A tryptophan, carrying the largest of the amino acid side chains, marks the site on this target, a universal stress protein from Cupriavidus. It sits on a helix, with other aromatic rings and several charged groups nearby. The binder is a helical miniprotein of 66 residues.

Target sequence: MTIVVLPSDGSPYSIRAARRLVSPGLFERPLEVHLVHAFPDISGRAQAYFSKPQIDQWANEAADNAFQAIRPLLKAAHCAVTEHACIGEPAPRIVDVVLACRADVIVMGTHGRGAFLSAVLGSVAARVLASSPVPVLLVPKHHGHD

Starting binder: MSDDYSIAEKIDALYNTVKSSKLTKEKKRMALRVIKDLAEELRDSSPDLYREAMRKIRELERELNQ

Backbone model:
Amino acid sequence: MTIVVLPSDGSPYSIRAARRLVSPGLFERPLEVHLVHAFPDISGRAQAYFSKPQIDQWANEAADNAFQAIRPLLKAAHCAVTEHACIGEPAPRIVDVVLACRADVIVMGTHGRGAFLSAVLGSVAARVLASSPVPVLLVPKHHGHD
Amino acid sequence: MSDDYSIAEKIDALYNTVKSSKLTKEKKRMALRVIKDLAEELRDSSPDLYREAMRKIRELERELNQ
């Protein structure tokens, strides 16, 4: 059994990471997969306009959207799946899940959603590499069709 | 300044919420105000992030003002 944390923001990069994870021969089966989405903590000025339950609902909706395309890939691969909808900075929340489930590895894309798509490595991936207590498998952009 | 990527992530999350949720126009305008406040924190420290935030702001303004 391999216990994997799979961060997802719904981007093509996170979906590609999920496809690589379930590729035959990559990890010892069965897979226990922990999907993680971190919704930013917007509570400061947003509290003047929105209730905490509403902000929590947005975080859950964002996680649901991020996981939508990945769920069937994991189901087809017969993974045991736990979903984590977190609020806060992505890298610390990802590491929290790693520690809580005693994950063997983090599998993630090199990039996510954001303004710096031309960068070699996205800011979340860089922060995860700097703080992860376990190996990180980074799935890069493909040249050509995936 | 040191949290510019964090500010950009908050802007993106609110932008996506406005685009995908069934908020009233009033609530969408309030979310837009929060996005504008966050964007101002980027103006001097991260001009490229500020420019992207302003693009999102202008898009939302057009949709809300119809």

Every structure and binding outcome that follows is a computed prediction, and none has been measured. Each variant is compared with the parent, the best design up to that point.

## Variant 1: positions 6 and 33

With glutamate in place of Ser6 and lysine in place of Arg33, the binder's predicted affinity is about unchanged. Ser6, on the binder's first helix, hydrogen bonds to target Glu89, whereas glutamate sets like charges side by side. On the second helix, Arg33 hydrogen bonds to target Tyr49, which lysine only grazes. Neither bond appears essential, and the parent stays.

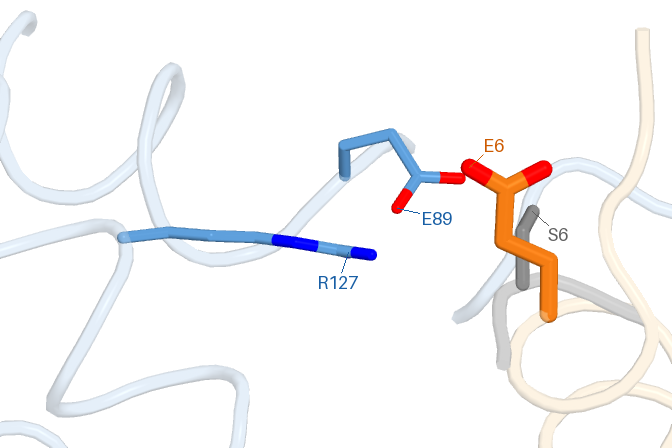
Glutamate in place of Ser6 near target Glu89 and Arg127, with the old side chain gray, the new one orange and the target's residues blue. In every panel, a dashed line is a polar contact in that particular model; the discussion ignores those that don't recur across predictions.

## Variant 2: position 52

In the variant with tyrosine in place of Glu52, modelled recognition of the target roughly equals the parent's. Glu52, on the third helix, has no steady partner. The ring reaches target Ala115, but such a small side chain probably offers little surface to bury. The swap is not kept.

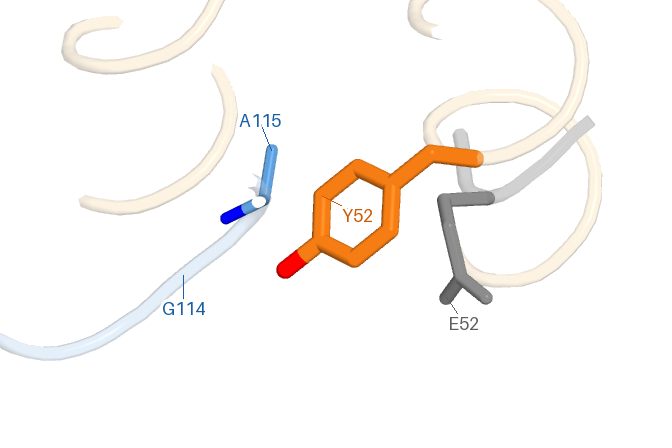
Tyrosine in place of Glu52, with target Gly114 and Ala115.

## Variant 3: positions 27, 31 and 34

A binder carrying glutamate in place of Lys27, arginine in place of Ala31 and phenylalanine in place of Val34 is predicted to underperform the parent. All three sit on the second helix. In the parent, Lys27 hydrogen bonds to the backbone of target Tyr49 and joins Ala31 against Phe50, while Val34 rests on Tyr49. The variant cannot be placed reliably on the target. New charge and bulk may disrupt this aromatic patch, though no single swap can be blamed, and all are dropped.

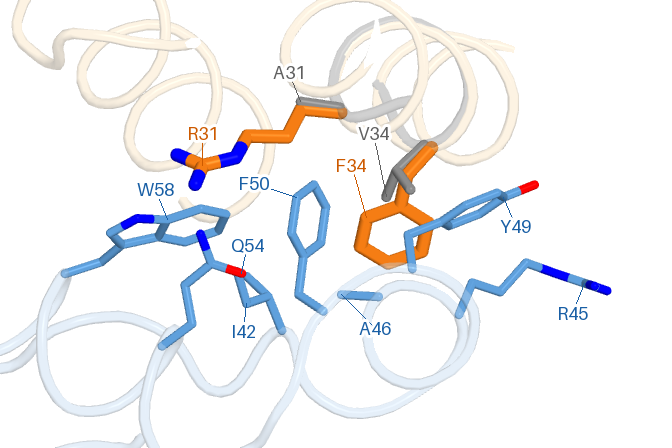
Phenylalanine in place of Val34 and arginine in place of Ala31, laid onto the parent's pose near target Tyr49, Phe50 and Trp58.

## Variant 4: positions 9, 34 and 52

With arginine in place of Glu9, proline in place of Val34 and histidine in place of Glu52, the binder is expected to lose affinity. Arginine would remove the like-charge pairing of Glu9 with target Glu89, but no dependable complex emerges to show its contacts. Proline lacks a backbone amide hydrogen and may distort the second helix where it meets target Tyr49. That is a plausible but untested cause, and the parent stays.

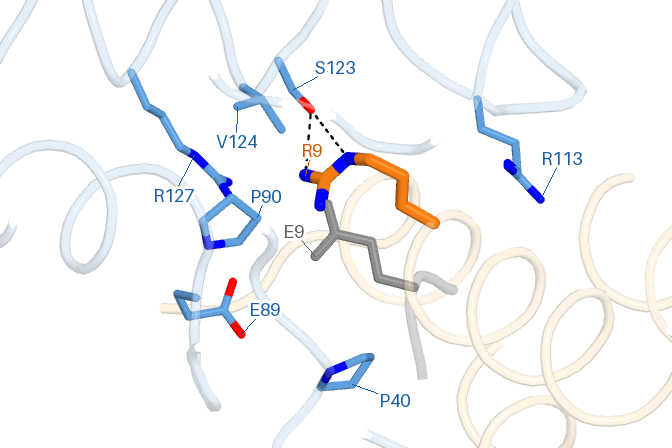
Arginine in place of Glu9, with target residues including Glu89, Pro90 and Arg113.

## Variant 5: positions 5, 10, 49 and 52

Phenylalanine in place of Tyr5, alanine in place of Lys10, lysine in place of Leu49 and histidine in place of Glu52 together lower predicted affinity. In the parent, Tyr5 lies against target Phe116 and Ser123, Lys10 against Pro40 and Ile42, and Leu49 against Ala115 and Phe116. The variant's placement is uncertain. Alanine removes the long hydrocarbon stem of Lys10, and lysine charges a nonpolar contact, so either could contribute. None of the swaps is kept.

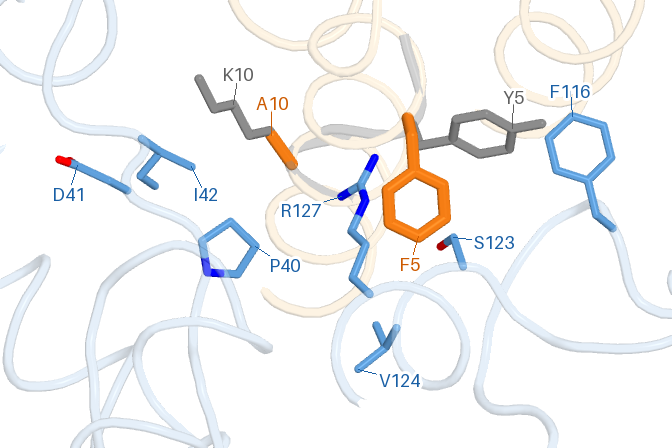
Alanine in place of Lys10 and phenylalanine in place of Tyr5, laid onto the parent's pose near target Pro40, Ile42, Phe116 and Ser123.

## Variant 6: position 9

With methionine in place of Glu9, computed recognition improves over the parent. Glutamate holds a negative charge near target Glu89, while the neutral, flexible methionine settles against Pro90. Trading repulsion for nonpolar packing probably explains the gain. Elsewhere, binder Ser21 gains a hydrogen bond to target Glu61, Lys27 loses its bond to the target backbone, and Leu49 leaves target Phe116. This variant becomes the parent.

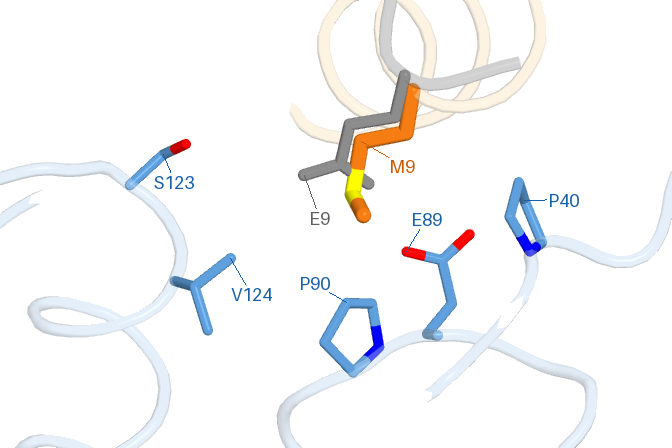
Methionine in place of Glu9, with target Pro40, Glu89 and Pro90.

## Variant 7: positions 2 and 17

The binder carrying glutamate in place of Ser2 and valine in place of Thr17 outperforms the parent in predicted binding. On the first helix, both threonine and valine lean on target Trp58, but valine replaces a hydroxyl with a methyl group, plausibly a better partner for the ring. Glu2, in the opening loop, comes near the like charge of target Glu89, where serine had no steady contact, and the Ser21 hydrogen bond disappears. Valine is the likelier source of the gain, although it is not tested alone. Both swaps carry forward.

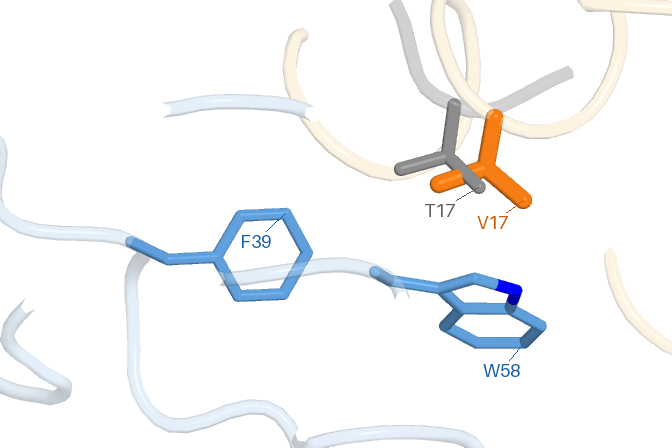
Valine in place of Thr17, with target Phe39 and Trp58.

## Variant 8: position 12

With arginine in place of Asp12, the binder shows a predicted loss in affinity. Asp12, on the first helix, forms a salt bridge with target Arg113. Arginine cannot make that pairing and only brushes Arg113 and Gly114. The lost bridge is the probable cost, and the parent stays.

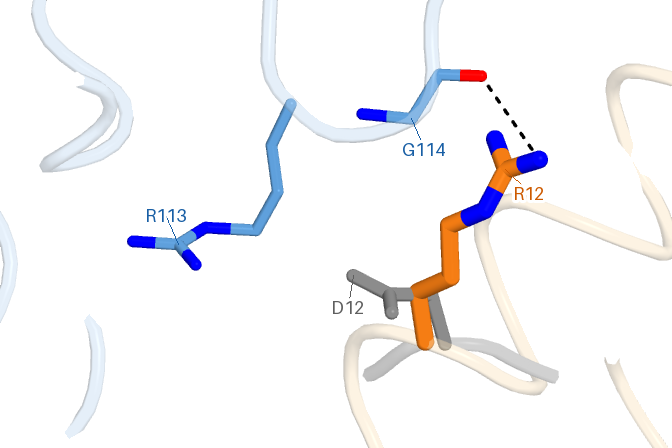
Arginine in place of Asp12, with target Arg113 and Gly114.

## Variant 9: positions 5, 30, 34 and 38

Aspartate in place of Tyr5, isoleucine in place of Met30, methionine in place of Val34 and tyrosine in place of Leu38 together raise predicted affinity. Tyr5 by now only skims the target, whereas aspartate hydrogen bonds to target Ser123. Ile30 keeps methionine's contacts with target Tyr49 and Phe50. Position 34 shifts from target Arg45 and Tyr49 to Arg45 and Ala46, and Tyr38 lies against Arg45, where leucine had no steady partner. Binder Leu23 also reaches target Phe50 as Ala31 loses it.

Fuller coverage of Arg45 and the new hydrogen bond may both help, but the credit belongs to the set. This variant becomes the parent.

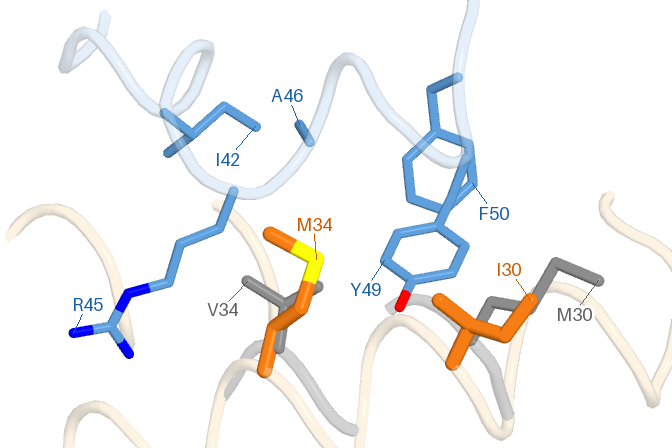
Methionine in place of Val34 and isoleucine in place of Met30, with target Arg45, Ala46, Tyr49 and Phe50.

## Variant 10: positions 1, 12 and 31

In the variant with serine in place of Met1, arginine in place of Asp12 and leucine in place of Ala31, modelled recognition improves over the parent. Position 1 has no steady contact either way, and Arg12 again gives up the salt bridge to target Arg113. Leucine, however, spans target Phe50 and Trp58, where the short alanine had no lasting contact. Binder Val17 also gains target Phe39, while Leu23 leaves Phe50.

Because Arg12 alone was predicted to weaken binding, the likeliest reading is that leucine's packing outweighs that cost, though Leu31 is not tested alone. All three swaps carry forward.

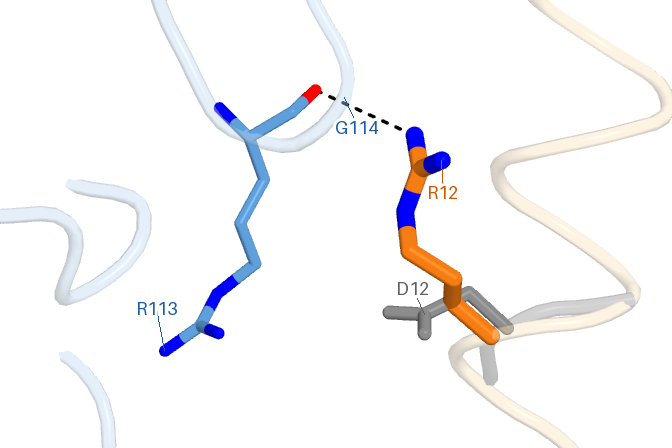
Arginine in place of Asp12, with target Arg113 and Gly114.

## Variant 11: positions 3, 13, 14 and 37

A binder carrying asparagine in place of Asp3, arginine in place of Ala13, isoleucine in place of Leu14 and alanine in place of Asp37 is predicted to fall far below the parent. No reliable bound arrangement emerges. The swaps remove the charges that pair Asp3 with target Arg127 and Asp37 with Arg45. They also put a long, charged side chain where Ala13 fits against target Phe39 and Pro40, and change the branching of the side chain that meets Ile42. Lost attraction and crowding could both matter, and the parent stays.

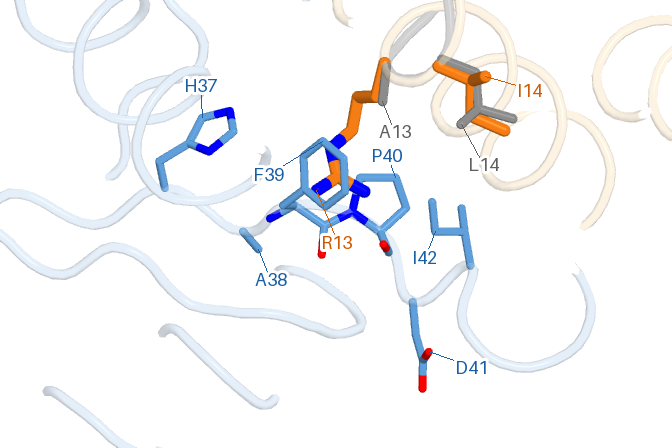
Arginine in place of Ala13 and isoleucine in place of Leu14, laid onto the parent's pose near target Phe39, Pro40 and Ile42.

## Variant 12: positions 6, 30, 34 and 37

With arginine in place of Ser6, valine in place of Ile30, tyrosine in place of Met34 and tyrosine in place of Asp37, the binder is expected to suffer a large loss in affinity. Some contacts look attractive: Arg6 turns serine's hydrogen bond with target Glu89 into a salt bridge, Tyr34 adds contact with Tyr49 and a hydrogen bond to the Arg45 backbone, and Leu23 regains Phe50.

But the smaller Val30 loses target Phe50, and Tyr37 finds no steady partner. Target Arg45 loses its bridges to both Asp37 and Glu41, while binder Asp3 parts from Arg127 and Lys10 from Ile42. These scattered losses seem to outweigh the local gains, and the swaps are dropped.

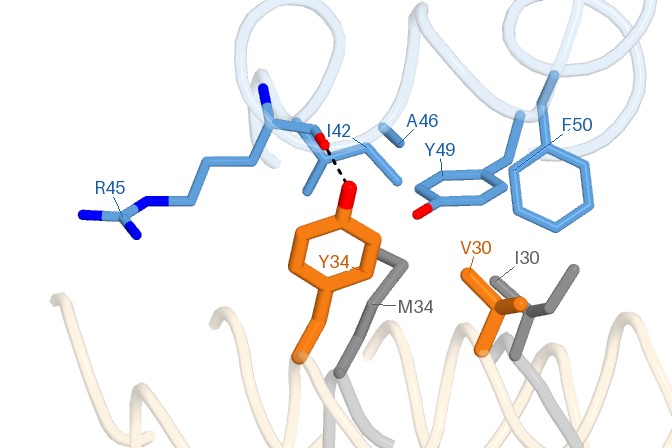
Tyrosine in place of Met34 and valine in place of Ile30, with target Arg45, Ala46, Tyr49 and Phe50.

## Variant 13: position 52

Asparagine in place of Glu52 leaves predicted affinity about unchanged. Neither side chain holds a steady contact from the third helix, so removing the charge probably matters little. Binder Arg12 settles against target Arg113 without evident benefit, and the parent stays.

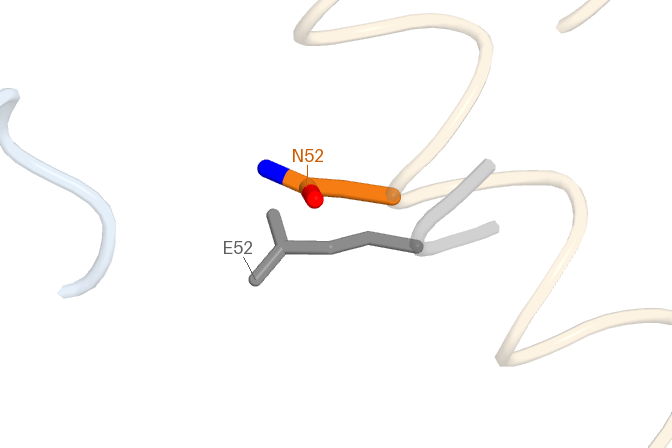
Asparagine in place of Glu52, with no target residue close enough to draw.

## Variant 14: positions 44 and 52

With tyrosine in place of Asp44 and asparagine in place of Glu52, computed recognition is about equal to the parent's. Position 44, on the second helix, engages the target with neither side chain, and the same holds at 52. Arg12 again rests on target Arg113. Neither swap is kept.

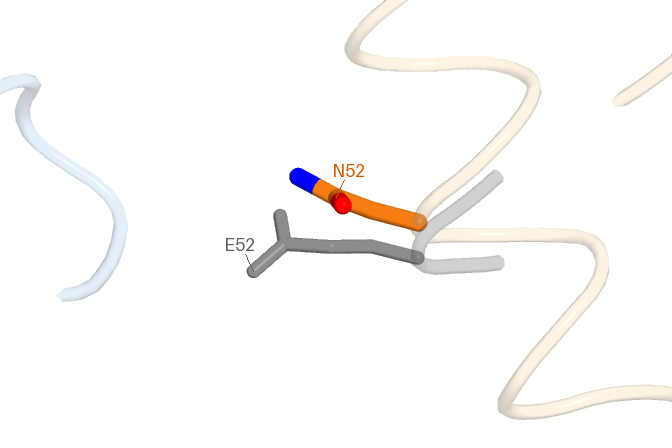
Asparagine in place of Glu52, with no target residue near enough to show.

## Variant 15: positions 19 and 46

The binder carrying methionine in place of Lys19 and alanine in place of Ser46 roughly matches the parent in predicted binding. These positions, on the first helix and in a loop, make no lasting target contact before or after. The added nonpolar surface apparently has nothing to meet, so the parent stays.

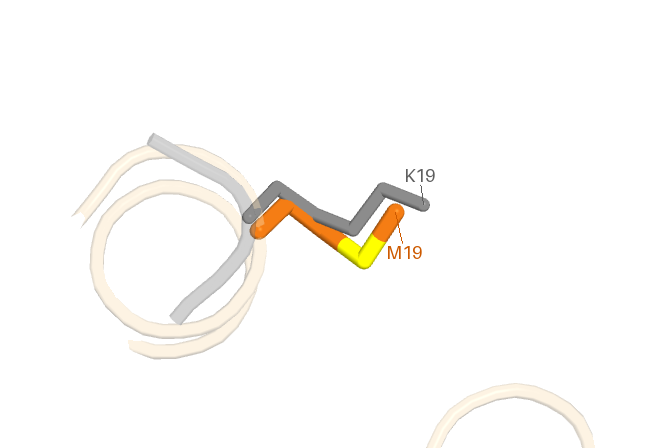
Methionine in place of Lys19, with no target residue close enough to draw.

## Variant 16: position 20

With threonine in place of Ser20, the binder is expected to bind about as well as the parent. The swap adds a methyl group on the first helix, but neither residue steadily touches the target. It is not kept.

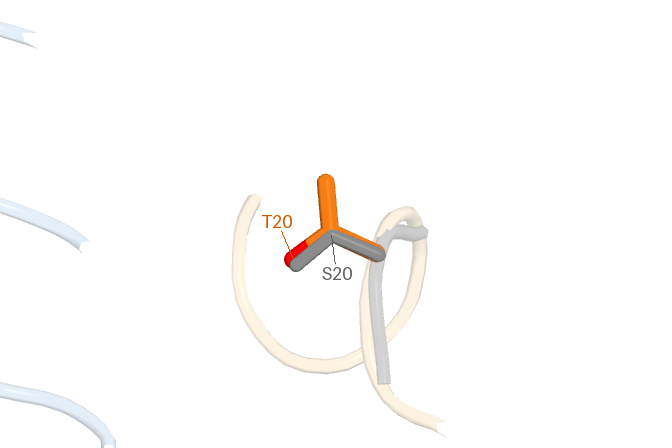
Threonine in place of Ser20, with no target residue near enough to show.

## What the target wants

The best design is variant 10: SEDDDSIAMKIRALYNVVKSSKLTKEKKRILLRMIKDYAEELRDSSPDLYREAMRKIRELERELNQ

It combines the swaps of variants 6, 7, 9 and 10. Its interface is modelled with confidence, and it is predicted to bind far better than the starting binder.

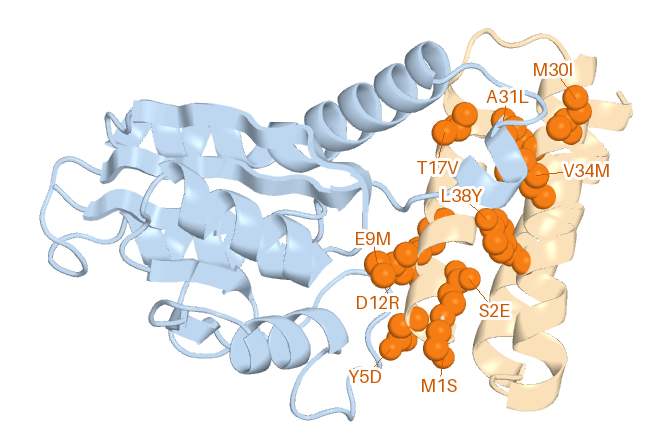
The final complex, with the target pale blue, the binder pale orange and the side chains that differ from the start as orange spheres.

The predictions favor a nonpolar interface carried by the binder's first two helices. Aliphatic side chains suit the target's aromatic rings: Val17 meets Phe39 and Trp58, Ile30 meets Tyr49 and Phe50, and Leu31 spans Phe50 and Trp58. The small Ala13 fits against target Phe39 and Pro40, Leu14 covers Ile42, and Lys10 and Lys27 add packing. Position 9 is best served, among the residues tried, by a neutral methionine against Pro90.

Around this core, the models favor acids facing the target's arginines, with Asp3 at Arg127, and Asp37 and Glu41 at Arg45, which Met34 and Tyr38 also cover. Asp5 and Ser6 supply hydrogen bonds to Ser123 and Glu89. Aspartate at 12 also appears preferable for Arg113, although the final design carries arginine there.

The predictions argue against an acid at 9 and against removing the arginines' acidic partners. Arginine at 13 or 31, and proline or an aromatic ring at 34, are also suspect, though each is seen only alongside other swaps. The swaps tried at 19, 20, 44, 46 and 52 make little predicted difference.